Shaping a minibinder against an Exiguobacterium fibronectin-binding protein

A protein surface that mixes nonpolar and charged side chains poses a chemical problem: a partner must cover the greasy parts without stripping water from charges it cannot pair. The largely helical site considered here, on a fibronectin-binding protein from Exiguobacterium, is such a surface.

Target sequence: MDAFLLPYQYNFIRNQVDLLQHQFAAVHDPDVRDAVRYSAAEKIFDLLPVLTPEQEALLTKMRDAESEQDLLAYLAHVEPFVQPFPSISESRIRQLFKKTKKLHIPPLHSFEWAQTTFLSWNDTGNRKKYFVYPLDGEWIGVESTYLPSIQKGICAICHTYSDITLVTATTRRSAEQHQTIGHHMCIDSDACNHAVTNPDVIETFLARIQKK

The starting binder had 65 residues and met the site with two helices and a loop.

Starting sequence: DRYIKDLIQLFVEYFEFKFNVEKLLKGSKSEKDKKLLKKLRKIFKDFHKFLMEELRIYRERKAKQ

Modelled complex:
């Protein structure tokens, strides 16, 4: 069976398992436990497109879980079916950022591609945050600026309590019209990628910068 | 029959709300957030006891029928 899950979909599944572990610890009534298992499975299937019988059989096994160990085993069985972030070459990335004179791209092999929804890294010397994303089948690159003031708060992208800063970029719609947009985001993009369960905010942010 | 279905659904919704609220506030160093979380945990504990008692009463009633 080929990999069929996106990294943020796996993050969502992991969050449902974490919820079930807390629910199982809190209540032993079999009807309540059945209801929480079925609620979790329903949410997972709402997230996913049409599944093959094999894919459905894999994901449905959570309905049979009775213990923390069963839930952890379930996650371990699902994890291999996560699709990595699409391949992109260093030269292609440099083409996305033609106007950046000394673009310092981290070693691409250092990224955990199966846990990456959007490629992002910081240049701390310039306080720049770079994004690379395949929006509607086309590679886009966005250069943004982040503030030096880092604080604890809710990340707009992954919705977790983390170290965040204001990240801004400027749109350019015409020579006379532009605007700066921004979000408070995790300073650590790898942590954000590990937590994100919905790409809508990052996609909307990047699409707006790319001059719609 | 509708009572038990509604009660179980309330359990499901309560667990999800509690989990999300605790996840959101758990790591905060803000004294305001710590105080809020402490108050909410007390409310959650009482509500959980209420739901468990209602479930126990329902099951006792059904066992006598």

All structures and all shifts in binding were computed, not measured. Each variant was made from the running best, initially the starting design.

1. The E16L+K23R changes were predicted to compromise affinity. On the binder's first helix, E16 had lain against target L19 and formed a salt bridge with K43, while K23 had hydrogen-bonded to target N15. The variant could not be placed reliably. Losing the charge pair may have mattered, but neither change was tested alone.

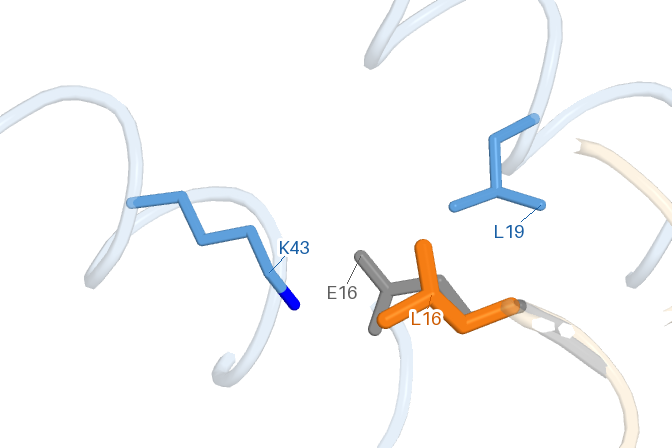
E16L beside target L19 and K43, with the old side chain gray, the new one orange and target residues blue. Each close-up shows one of several predicted models, with close polar atoms joined by dashes; only those that persist from model to model count as bonds in the text.

2. Next to the running best, the S28W variant was predicted to bind about equally well. S28, in the binder's loop, had touched and hydrogen-bonded to target Y161, whereas tryptophan found no lasting partner. That contact therefore seemed dispensable. The change was not kept.

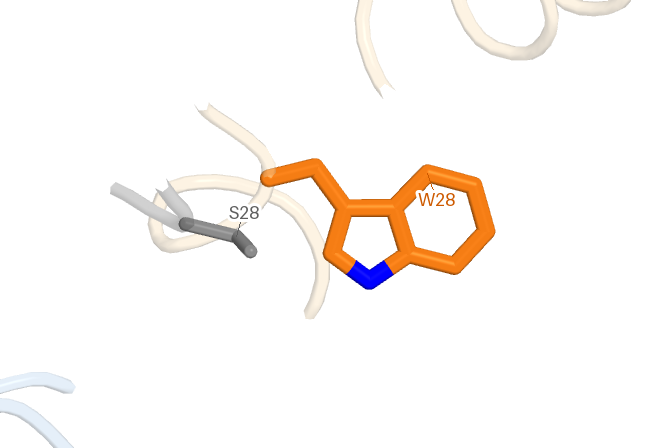
S28W, with the old binder laid onto the new pose and no target residue near enough to draw.

3. The modelled effect of V12N on binding was negative. V12, on the first helix, had rested against target A35 and V36, and with asparagine no dependable pose emerged. A polar amide is probably costly to bury against side chains that offer no hydrogen bonds.

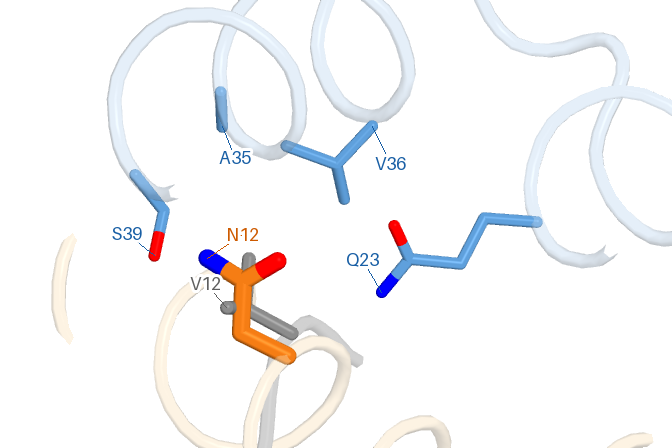
V12N with target Q23, A35, V36 and S39.

4. For this binder, E16Y+S28W was computed to be roughly binding-neutral. Tyrosine gave up the salt bridge but lay against target L19 and K43, hydrogen-bonding to Q16 and the backbone of A40. Binder W28 touched target Y161, and binder F15 reached V36. These contacts may have offset the lost charge pair. The starting design remained the running best.

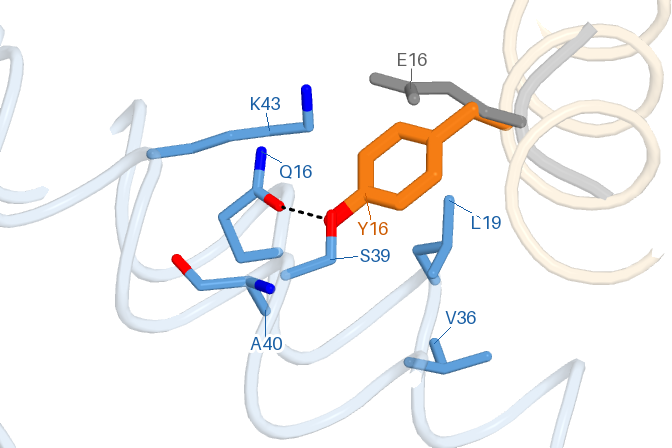
E16Y amid target Q16, L19, V36, S39, A40 and K43.

5. The L24W+R59L variant was predicted to engage the target far less strongly than the running best did. L24, on the first helix, had touched target I154, and R59, on the second, had formed salt bridges with target D29 and D31. No convincing complex emerged. Either crowding by tryptophan or leaving those acids unpaired could have been responsible.

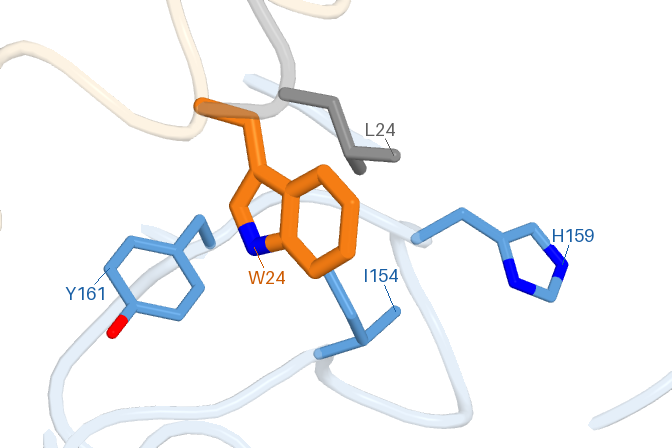
L24W near target I154, H159 and Y161.

6. Predicted binding under I8L was greatly improved. On the first helix, leucine met the same target residues as isoleucine, D31 and V32. Elsewhere, binder V12 gained target S39, while S28 and L55 stopped packing against target Y161 and D29, respectively. Moving the side chain's branch outward may have eased the fit, and leucine generally suits helices, but the contacts did not explain so large a gain. I8L was carried forward.

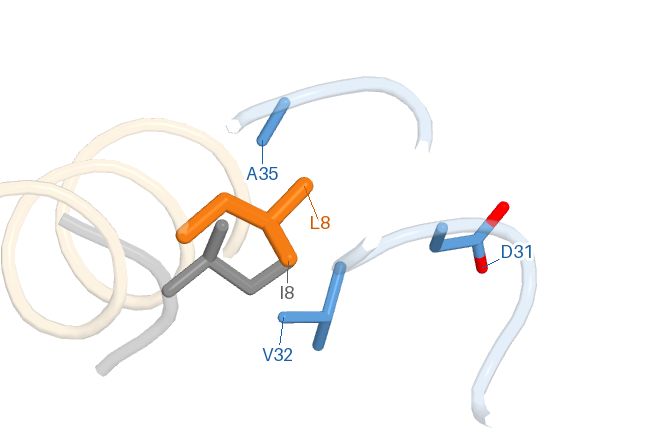
I8L with target D31, V32 and A35.

7. The F11V+R59K changes compromised predicted affinity. At first-helix position 11, valine still touched target V32, and lysine kept the salt bridges to D29 and D31. However, binder V12 lost target S39, and F15 lost target A26. Valine's smaller surface or the loss of arginine's broad charged group may have loosened the fit.

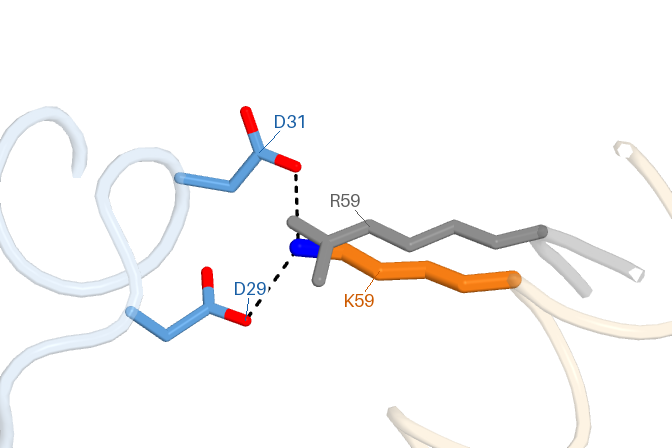
R59K facing target D29 and D31.

8. Compared with the running best, the F11W+V12A variant was expected to bind worse. Tryptophan reached target V27 as well as V32, but alanine held only V36, giving up A35 and S39. Thinner packing at position 12 was a plausible cause, though it was not isolated.

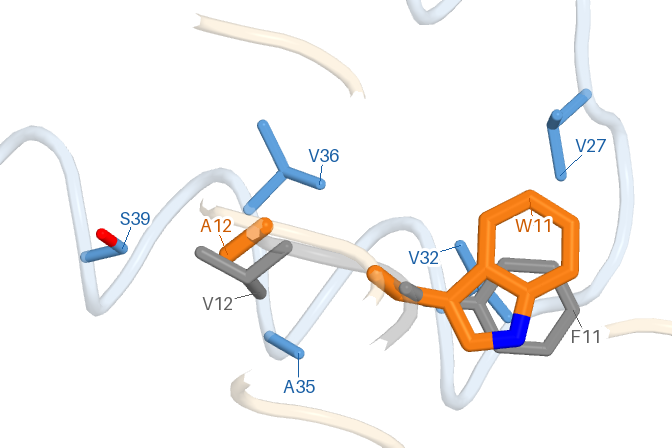
V12A and F11W with target V27, V32, A35, V36 and S39.

9. The computed effect of F11L+F19D on binding was negative. Leucine only grazed target V32. On the first helix, F19 had spread across target D18, L19 and H22, whereas aspartate kept just L19. Both changes removed aromatic surface, and the new negative charge may also have been repelled by D18.

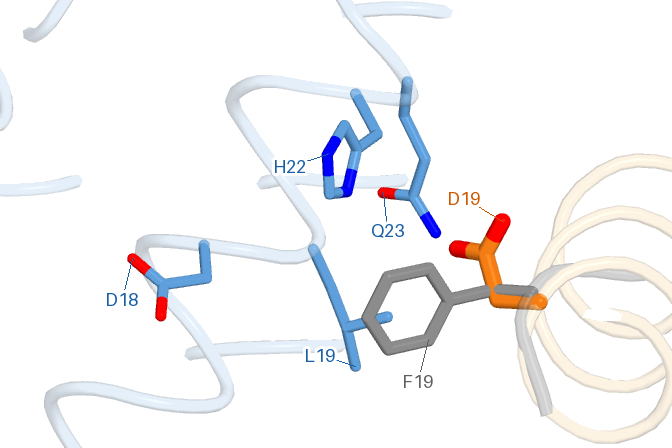
F19D beside target D18, L19, H22 and Q23.

10. F11T+E16Y was predicted to hinder binding severely. Threonine stayed against target V32, and tyrosine again traded the K43 salt bridge for packing and a hydrogen bond to Q16. Since E16Y had been tolerated in variant 4, suspicion fell on the small, polar threonine, although the surrounding sequence differed.

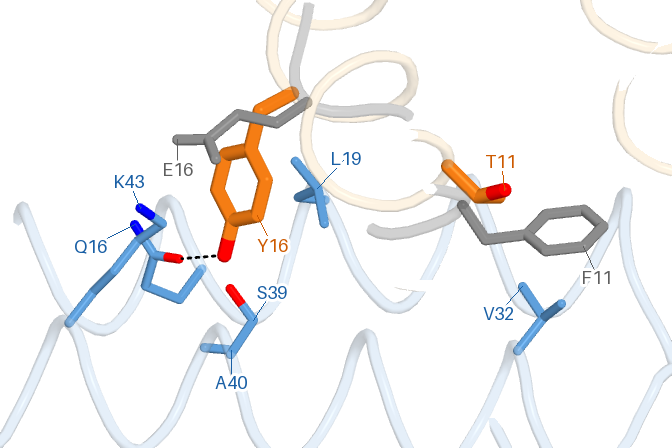
E16Y and F11T with target Q16, L19, V32, S39, A40 and K43.

11. As modelled, the F19S+R59N variant engaged the target much less strongly than the running best did, and its placement was uncertain. Serine removed the ring that had covered target D18, L19 and H22, and asparagine removed the charge paired with D29 and D31. Weakening two separate anchors at once probably left too little to hold the binder.

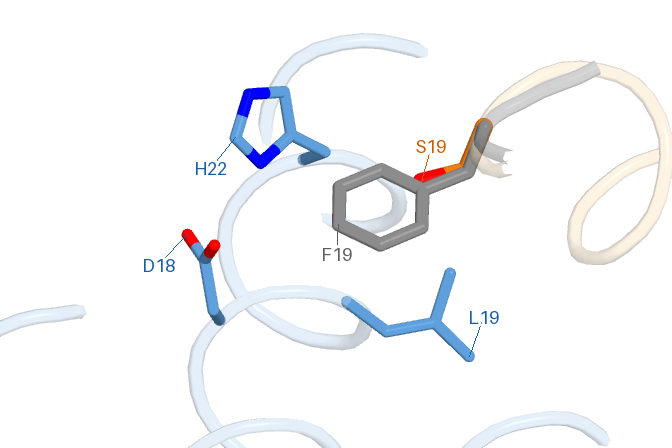
F19S, laid onto the earlier design's pose, with target D18, L19 and H22.

12. Computed binding under F19Y+M52Y was improved. Y19 preserved the ring's contacts with target D18, L19 and H22 and brought a hydroxyl to that partly polar patch. On the second helix, M52 had brushed target V27, while Y52 lightly touched V27, D29 and V32. The contacts did not reveal which change helped, and both entered the running best.

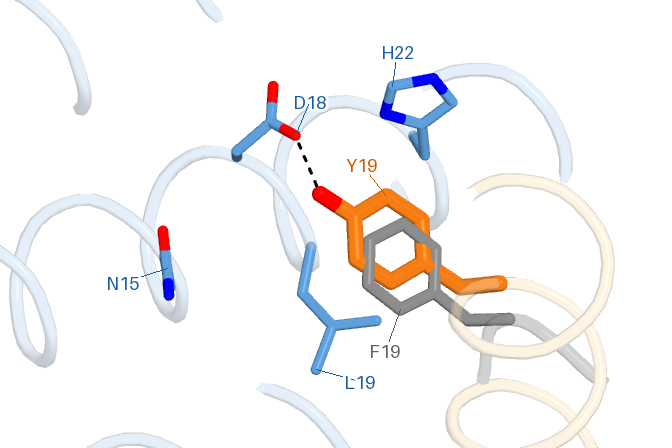
F19Y with target N15, D18, L19 and H22.

13. The Y19W+R59Y changes sharply compromised predicted affinity. Tryptophan added contact with target N15 and a hydrogen bond to D18. Y59 hydrogen-bonded to target D29 and D31 but, being neutral, could not form salt bridges. Extra contacts apparently did not replace the charge, though tryptophan's bulk may also have hurt.

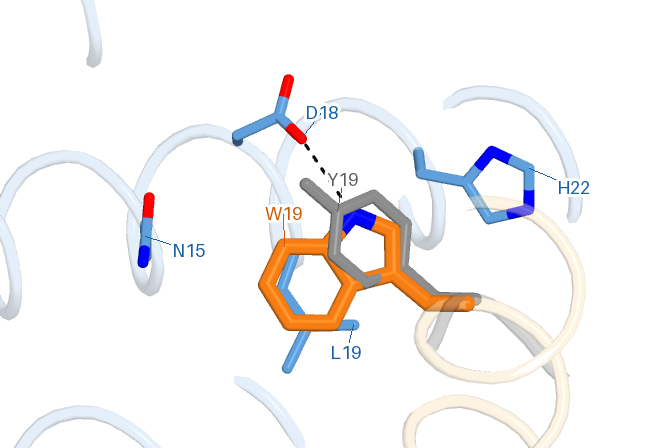
Y19W with target N15, D18, L19 and H22.

14. Next to the running best, the F11L+L55I variant was predicted to bind far worse. L11 still met target V32, but second-helix I55 lost leucine's faint contact with D29 and V32, and binder V12 lost target S39. The result fitted a preference for a ring at position 11, although isoleucine might also have disturbed the second helix.

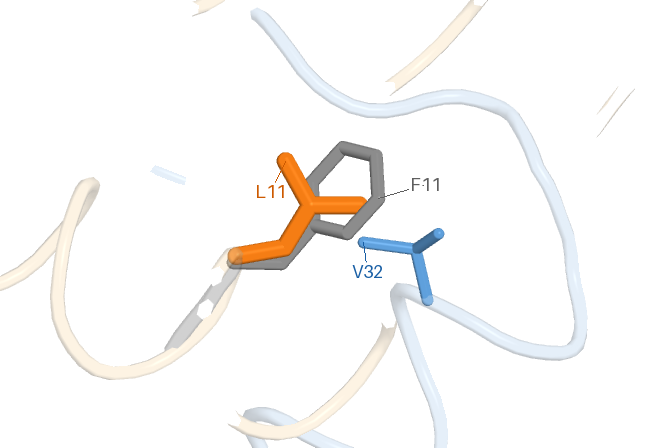
F11L beside target V32.

15. The predicted effect of F11W+F15L on binding was positive. Tryptophan spanned target V27 and V32, where phenylalanine had met only V32. One helical turn away, L15 kept target Q23 and V27 but released V32. The smaller neighbor may have made room for the larger ring, and, unlike in variant 8, binder V12 was intact. Both changes were kept.

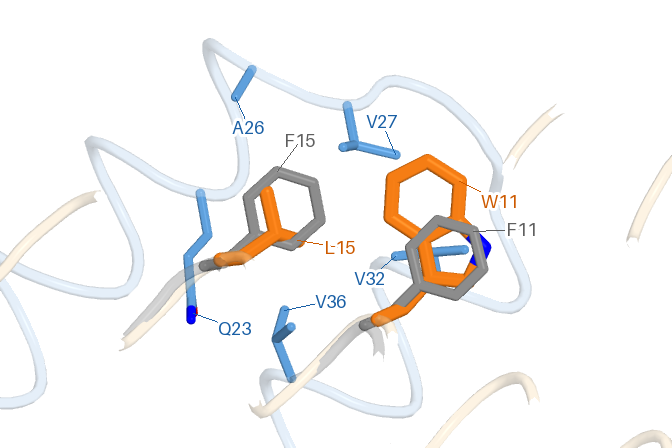
F15L and F11W with target Q23, A26, V27, V32 and V36.

16. Modelled binding under L8N+V12I was badly impaired. Asparagine left target D31 and V32 for A35, while isoleucine retained A35 and V36 and added S39. Losing leucine's nonpolar packing seemed the likelier cause, given the sensitivity of position 8 in variant 6, but crowding at position 12 remained possible.

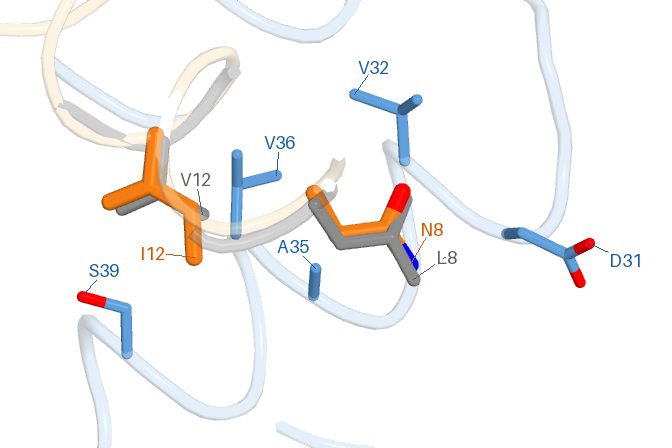
V12I and L8N with target D31, V32, A35, V36 and S39.

The best design overall was variant 15, which carried I8L+F11W+F15L+F19Y+M52Y and was predicted to bind far better than the start.

Final sequence: DRYIKDLLQLWVEYLEFKYNVEKLLKGSKSEKDKKLLKKLRKIFKDFHKFLYEELRIYRERKAKQ

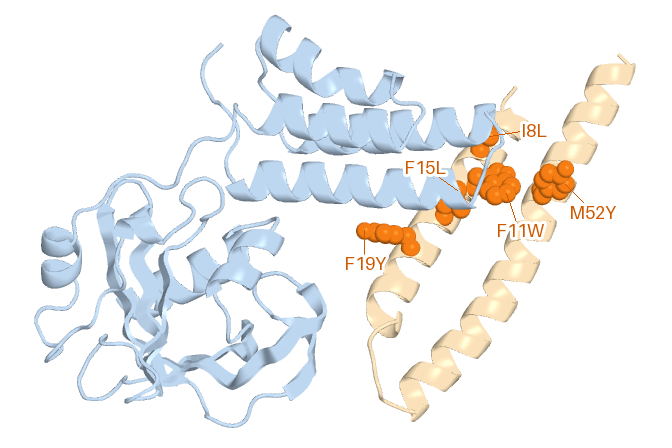
The final complex, with the target pale blue, the binder pale orange and side chains that differ from the start as orange spheres.

The predictions favored a nonpolar face on the binder's first helix: L8 against target D31 and V32, a large aromatic at position 11 over V27 and V32, valine at 12 on A35 and V36, and, alongside W11, leucine at 15 against Q23 and V27. Of the retained changes, only I8L was shown to help alone. Position 19 was best served by a ring across target D18, L19 and H22, and in the final model Y19 also hydrogen-bonded to D18.

Around that face, the predictions favored complementary charges, especially binder R59 against target D29 and D31. Binder E16 paired with target K43, although tyrosine stood in for it once, and the loop contact at position 28 mattered little. They disfavored variants with polar residues at 8 or 12, alanine at 12, no ring at 11 or 19, or any tested replacement of R59, with the caution that most of those changes came in pairs.